Scientist: The target is a COG4315 family predicted lipoprotein from Cytophagales: MGKTLYGFKNDKFNKNNYTNQNAAHDAVWPIYETDQIVVPSTLDKNNFGSITLFGKKQLTYKGWPLYYFDQDGNTRGANKGISFPRAGVWPVVNKDIAAAPQ

The starting nanobody, numbered sequentially along its chain, is: EVKLVESGGGLVQPGGSLRLSCAASGSSFTLIYMGWYRQTPGKQRDLVADILNERVTDYGDSVKGRFTISRDNTKNTVYLQMNSLKPEDTAVYYCYGIDSRVRYYWGQGTQVTVSS

Colleague: Every structure and binding outcome here comes from computation rather than experiment.

Scientist: What does T30Q do in the nanobody's CDR1?

Colleague: Predicted affinity is essentially unchanged. T30 rests against A24 in a target helix, while glutamine finds no lasting partner. That contact seems dispensable at this stage, and the starting design stays.

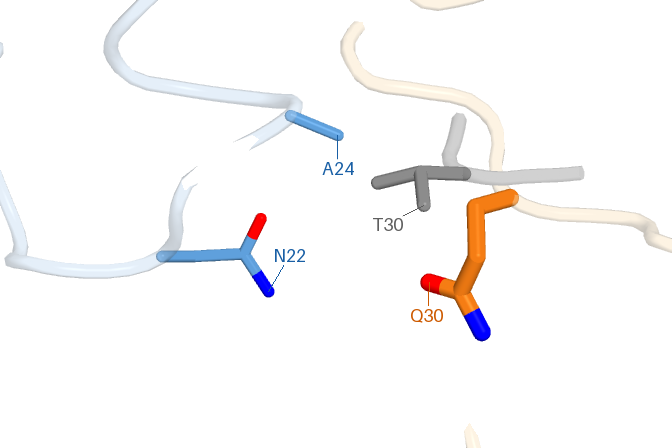
T30Q near target N22 and A24, with the old side chain gray, the new one orange and target residues blue. Dashes in these pictures mark polar contacts in a single prediction; a bond that most other predictions lack is treated as absent in the text.

Scientist: And T30V/T57R?

Colleague: The predicted effect is neutral, so neither is kept. Valine, shaped much like threonine, preserves the contact with target A24. In CDR2, R57 only grazes target N10, as T57 does.

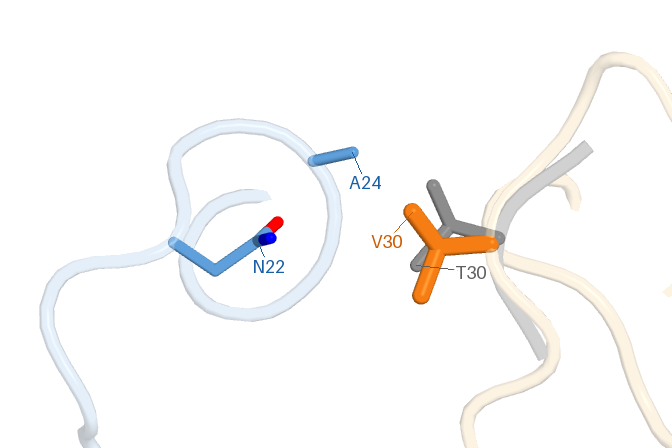
T30V beside target N22 and A24.

Scientist: What about D58R in CDR2?

Colleague: It is predicted to weaken binding severely. D58 forms salt bridges with the target's K9 and R86, and the mutant has no reliable docked position. Arginine probably turns that attraction into repulsion.

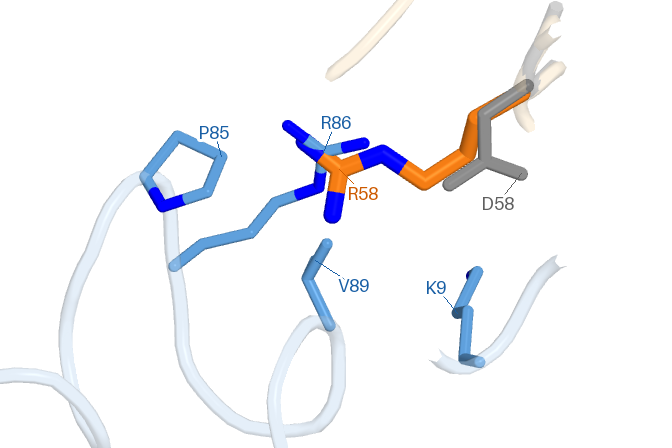
D58R laid onto the earlier pose, with target K9, P85, R86 and V89.

Scientist: How does I32R/D50E/Y104P fare?

Colleague: Predicted affinity falls steeply. Originally, I32 in CDR1 nestles against target H25, V28 and F84, and D50 in CDR2 pairs with target R86. Y104 in CDR3 touches target F84 and hydrogen-bonds to the P85 backbone. The mutant cannot be placed with confidence, and any of these substitutions could be responsible.

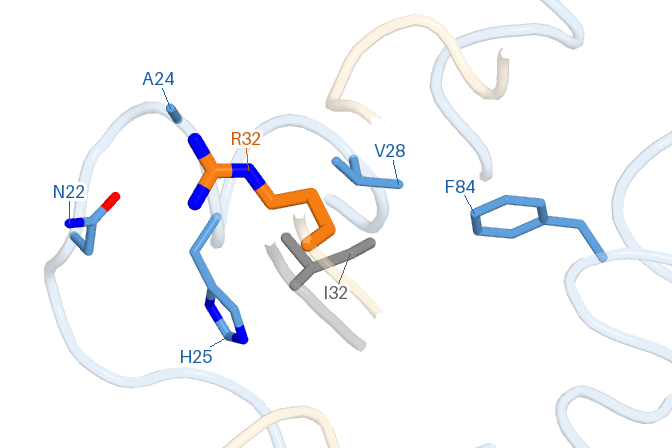
I32R among target N22, A24, H25, V28 and F84.

Scientist: And I32R/T57K/Y96L?

Colleague: The predicted effect is strongly negative, again with no dependable pose. T57 and CDR3's Y96 only brush target N10 and R86, respectively. Suspicion falls on I32R, shared with the previous mutant, since it brings a charge to a largely nonpolar patch, but it is never tested alone.

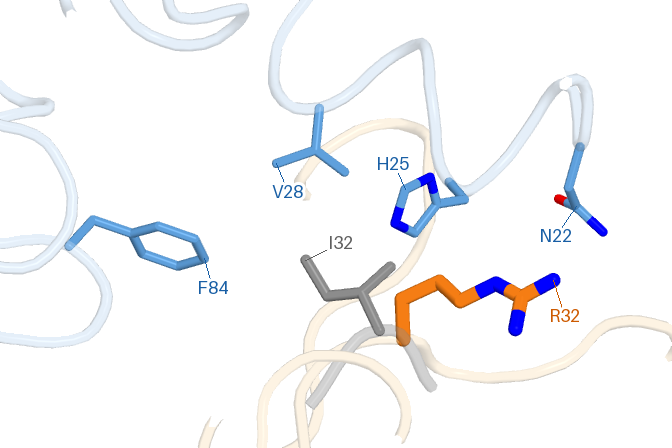
I32R with target N22, H25, V28 and F84.

Scientist: What happens with Y33N/L52T?

Colleague: The modelled interaction gets much weaker. Y33 in CDR1 lies against target P85 and hydrogen-bonds to W90, while L52 in CDR2 meets target F8, Y18 and H25. Smaller polar residues may cover this ring-rich surface poorly, though the mutant's placement is too uncertain to tell.

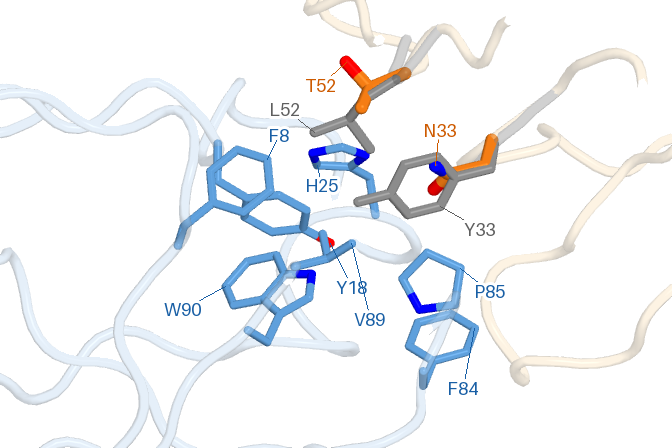
Y33N/L52T laid onto the earlier pose, with target F8, Y18, H25, F84, P85, V89 and W90.

Scientist: And Y33K/D50E?

Colleague: This pair is predicted to destabilize the complex greatly, leaving no trustworthy pose. Lysine replaces the ring against target P85 with a positive charge near target R86. Glutamate keeps D50's charge, but its extra length might spoil the salt bridge. Their effects can't be separated.

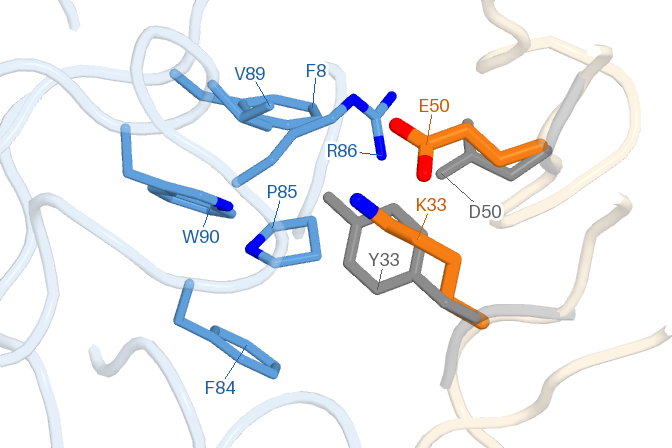
Y33K/D50E laid onto the earlier pose, with target F8, F84, P85, R86, V89 and W90.

Scientist: What does S100D/Y104R do in CDR3?

Colleague: Predicted affinity rises, making this the best design so far. D100 touches target A24 as serine did, and R104 retains the hydrogen bond to the target's P85 backbone. Both position 104 and the nanobody's I98 lose contact with target F84, so the contacts don't explain the gain.

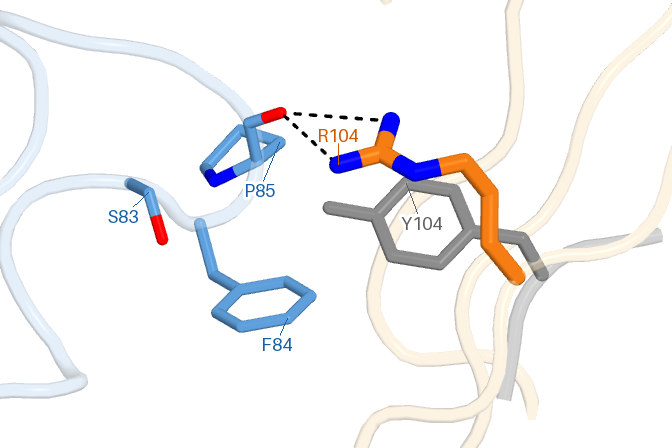
Y104R near target S83, F84 and P85.

Scientist: Building on that, what about D50W?

Colleague: It is predicted to weaken binding. Tryptophan reaches target F8 and V89 but gives up the salt bridge with R86. The charge pairing seems worth more than the added nonpolar contact, so D50 stays.

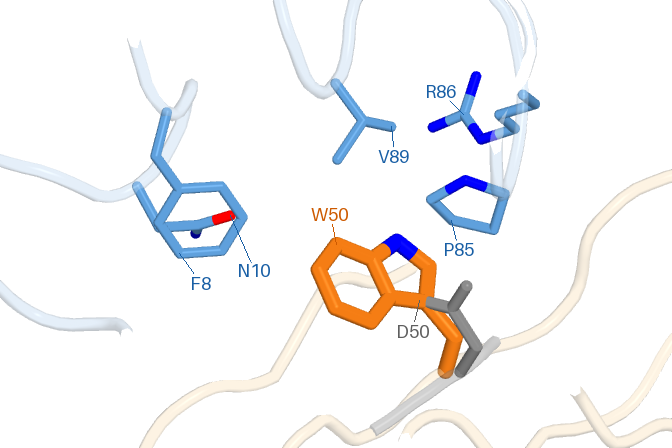
D50W with target F8, N10, P85, R86 and V89.

Scientist: And L52I?

Colleague: The modelled interaction hardly changes. In the best design so far, leucine touches target F8 and Y18; isoleucine does too, and also reaches H25. These similar hydrophobic residues appear interchangeable here, and leucine remains.

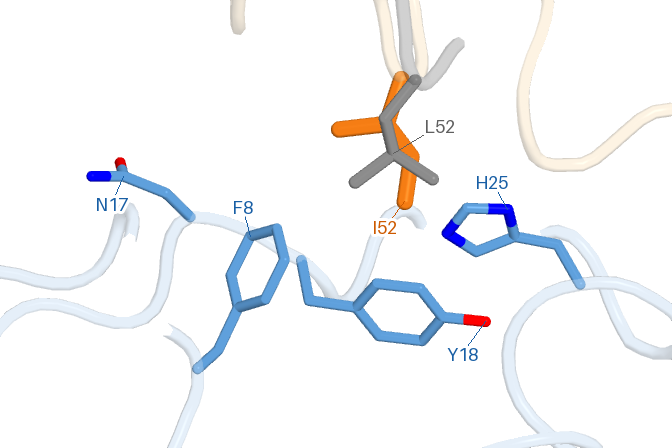
L52I beside target F8, N17, Y18 and H25.

Scientist: How about L52Y/D58E?

Colleague: The predicted effect is negative. Tyrosine meets target F8 and Y18 just as leucine does. Glutamate keeps the salt bridges to target K9 and R86 and also leans against R86. These contacts don't account for the decline, or single out either substitution.

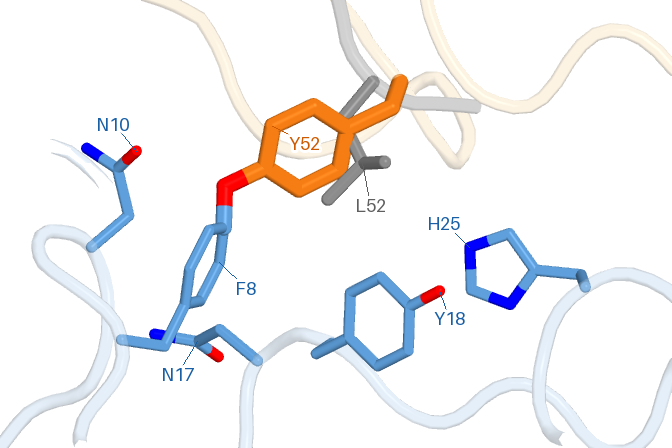
L52Y with target F8, N10, N17, Y18 and H25.

Scientist: And Y33L/L52Y/Y96S?

Colleague: That is predicted to strengthen binding, and becomes the best design so far. L33 still touches target P85 but drops the hydrogen bond to W90. Y52 now takes it over, lying against W90 as well as F8 and Y18. S96 loses tyrosine's faint contact with target P85 and R86.

Elsewhere, the nanobody's N53 gains hydrogen bonds to the target backbone at N17 and Y18, and T30 reaches target H25, while V56 and I98 lose some contact. Shrinking residue 33 may make room for Y52, which doesn't reach W90 alongside Y33, but no substitution is isolated.

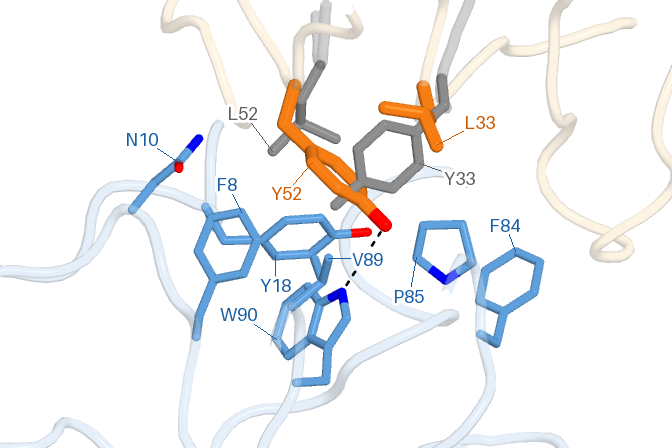
L52Y and Y33L among target F8, N10, Y18, F84, P85, V89 and W90.

Scientist: What does T30Q do in this background?

Colleague: Predicted affinity falls sharply. T30 now sits against both A24 and H25 of the target, and glutamine holds neither. The nanobody's R104 regains a bond to the target's P85 backbone, but N53 loses its bonds to the target backbone and R55 its bond to target N10. A substitution tolerated earlier is costly here, perhaps because the new fit needs a compact residue.

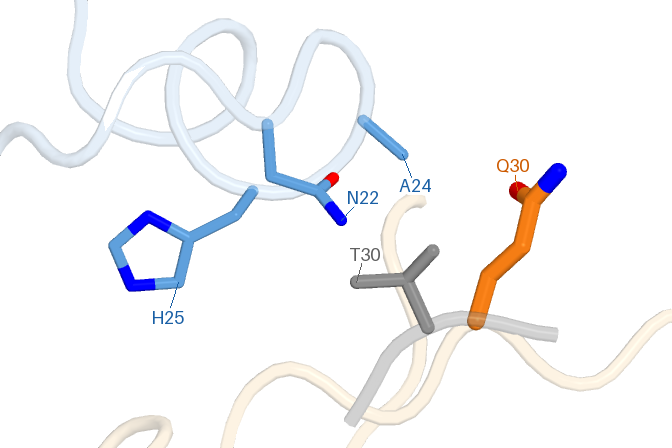
T30Q near target N22, A24 and H25.

Scientist: What about L33Y/Y52I/E54P?

Colleague: The modelled interaction gets weaker. Y33 recovers its hydrogen bond to target W90, but I52 keeps only Y18, losing F8 and W90. Position 54 has no steady partner either way, and the nanobody's R55 loses its bond to target N10. This suggests tyrosine serves better at 52 than at 33, although proline could also distort CDR2.

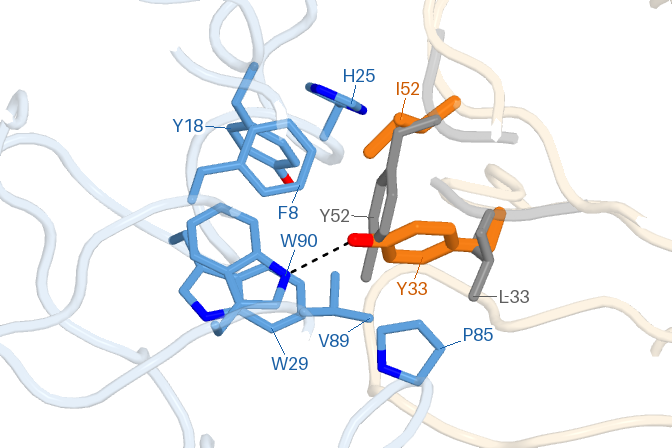
Y52I and L33Y with target F8, Y18, H25, W29, P85, V89 and W90.

Scientist: And T57N/D100H/R101Y?

Colleague: The predicted effect is heavily negative. N57 still hydrogen-bonds to target N10, now through its backbone too, but loses threonine's contact with V89. In CDR3, H100 stays against target A24, and Y101 skims Q71 as arginine did. The nanobody's N53 loses its bonds to the target backbone and T30 leaves H25, suggesting a shifted fit that can't be pinned on one substitution.

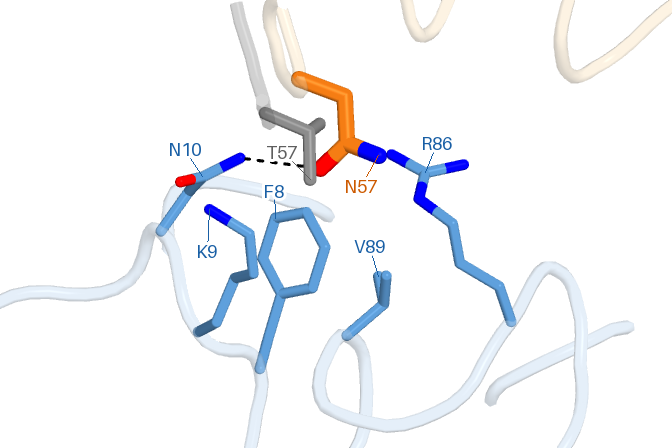
T57N near target F8, K9, N10, R86 and V89.

Scientist: How does V102T in CDR3 fare?

Colleague: It is predicted to stabilize the complex, and is carried forward as the best design so far. Threonine keeps valine's contacts with target F69, Q71 and F84, and the nanobody's Y52 gains target V89. A hydroxyl may suit the polar Q71 nearby, but no new hydrogen bond appears, so the reason is uncertain.

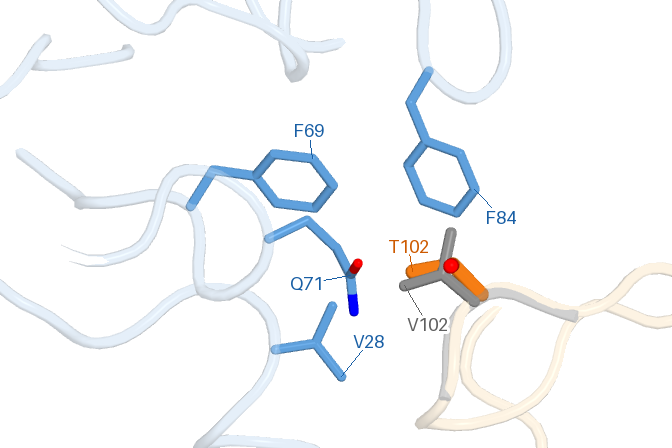
V102T with target V28, F69, Q71 and F84.

Scientist: What about R55G in CDR2?

Colleague: Predicted affinity falls a long way. R55 lies along target N10 and N17 and bonds to N10 through its backbone, and glycine keeps none of this. Despite some new contacts elsewhere, the nanobody's Y52 stops nestling against target V89 and W90, and T30 leaves H25. Glycine's flexibility and missing side chain may unsettle the loop.

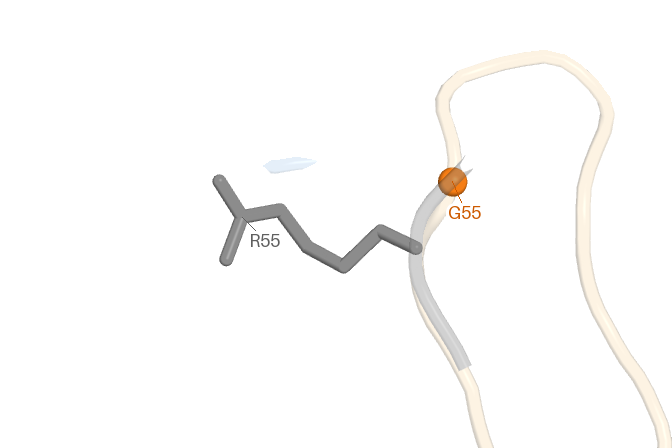
R55G, with the old binder laid onto the new pose and no target residue close enough to draw.

Scientist: And L33F/R104M?

Colleague: They are predicted to weaken binding substantially. F33 adds target F8 and V89 to the P85 contact, while M104 loses arginine's light touch on P85. The nanobody's Y52 gains hydrogen bonds to target H25 and the Y18 backbone but leaves V89, and T30 comes off the target helix. The ring at 33 may crowd Y52, though methionine could contribute.

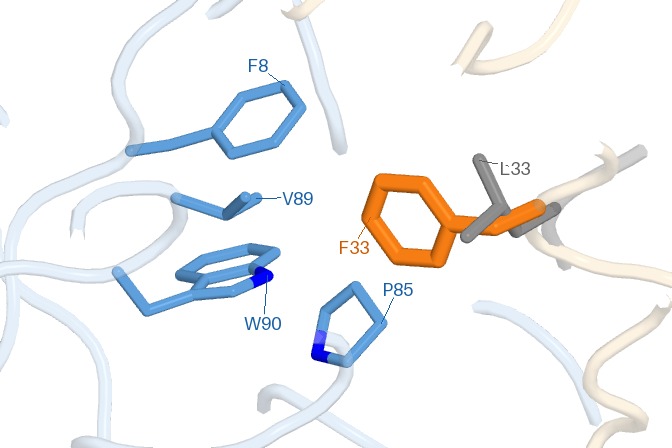
L33F among target F8, P85, V89 and W90.

Scientist: What happens with R55T/I98F/D100F?

Colleague: The modelled interaction gets far weaker. T55 touches target N10 but loses the backbone hydrogen bond and N17. In CDR3, F98 adds target P85 to isoleucine's F84 contact, and F100 stays against A24. Again the nanobody's T30 leaves the helix and Y52 leaves target V89. Either losing arginine or adding bulky rings could explain it.

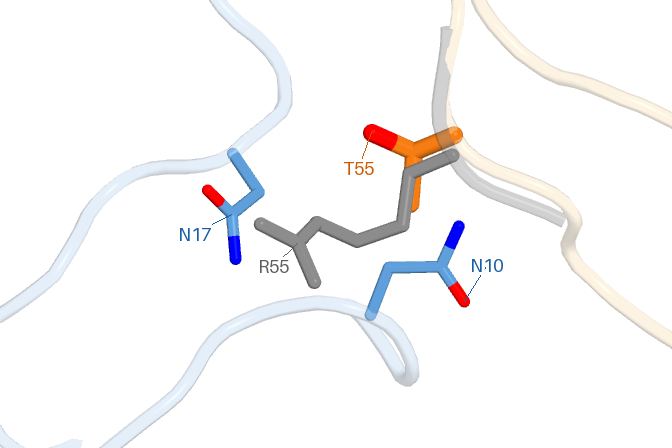
R55T beside target N10 and N17.

Scientist: Which design comes out best overall?

Colleague: The one carrying Y33L/L52Y/Y96S/S100D/V102T/Y104R. It has a confidently modelled interface and is predicted to bind far more strongly than the starting nanobody: EVKLVESGGGLVQPGGSLRLSCAASGSSFTLILMGWYRQTPGKQRDLVADIYNERVTDYGDSVKGRFTISRDNTKNTVYLQMNSLKPEDTAVYYCSGIDDRTRRYWGQGTQVTVSS

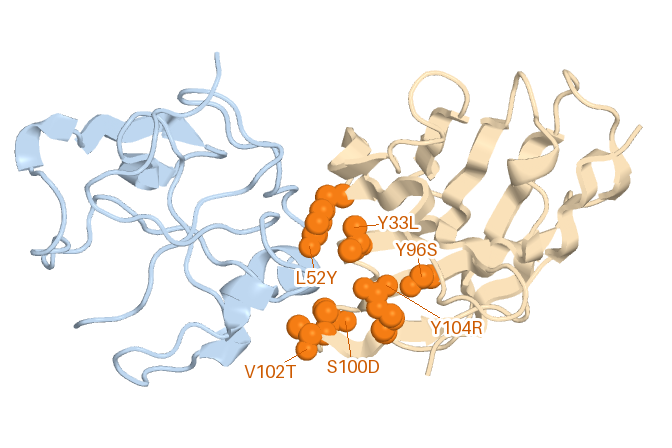
The whole final complex, with the target pale blue, the binder pale orange and side chains that differ from the start as orange spheres.

Scientist: So what does this target want from a binder?

Colleague: The predictions favor acidic residues facing the target's basic ones: D50 for R86, and D58 for K9 and R86. They favor tyrosine at binder position 52, against target F8, Y18, V89 and W90, paired with the smaller L33 against P85. Around it, the binder's N53, R55 and T57 hydrogen-bond to the target's N10 and its stretch from N17 to H25.

Along the target helix and F84, they favor modestly sized binder residues: T30 against A24 and H25, hydrophobic I32 and I98 against F84, and T102 against F69, Q71 and F84. D100 and R104 are favored as a pair.

The clearest things to avoid are a positive charge at binder position 58, tryptophan in place of D50, glycine at 55 and, once Y52 is seated, glutamine at 30. Evidence from combined substitutions also cautions against arginine at 32, polar residues at 33, and an aromatic ring at 33 alongside Y52.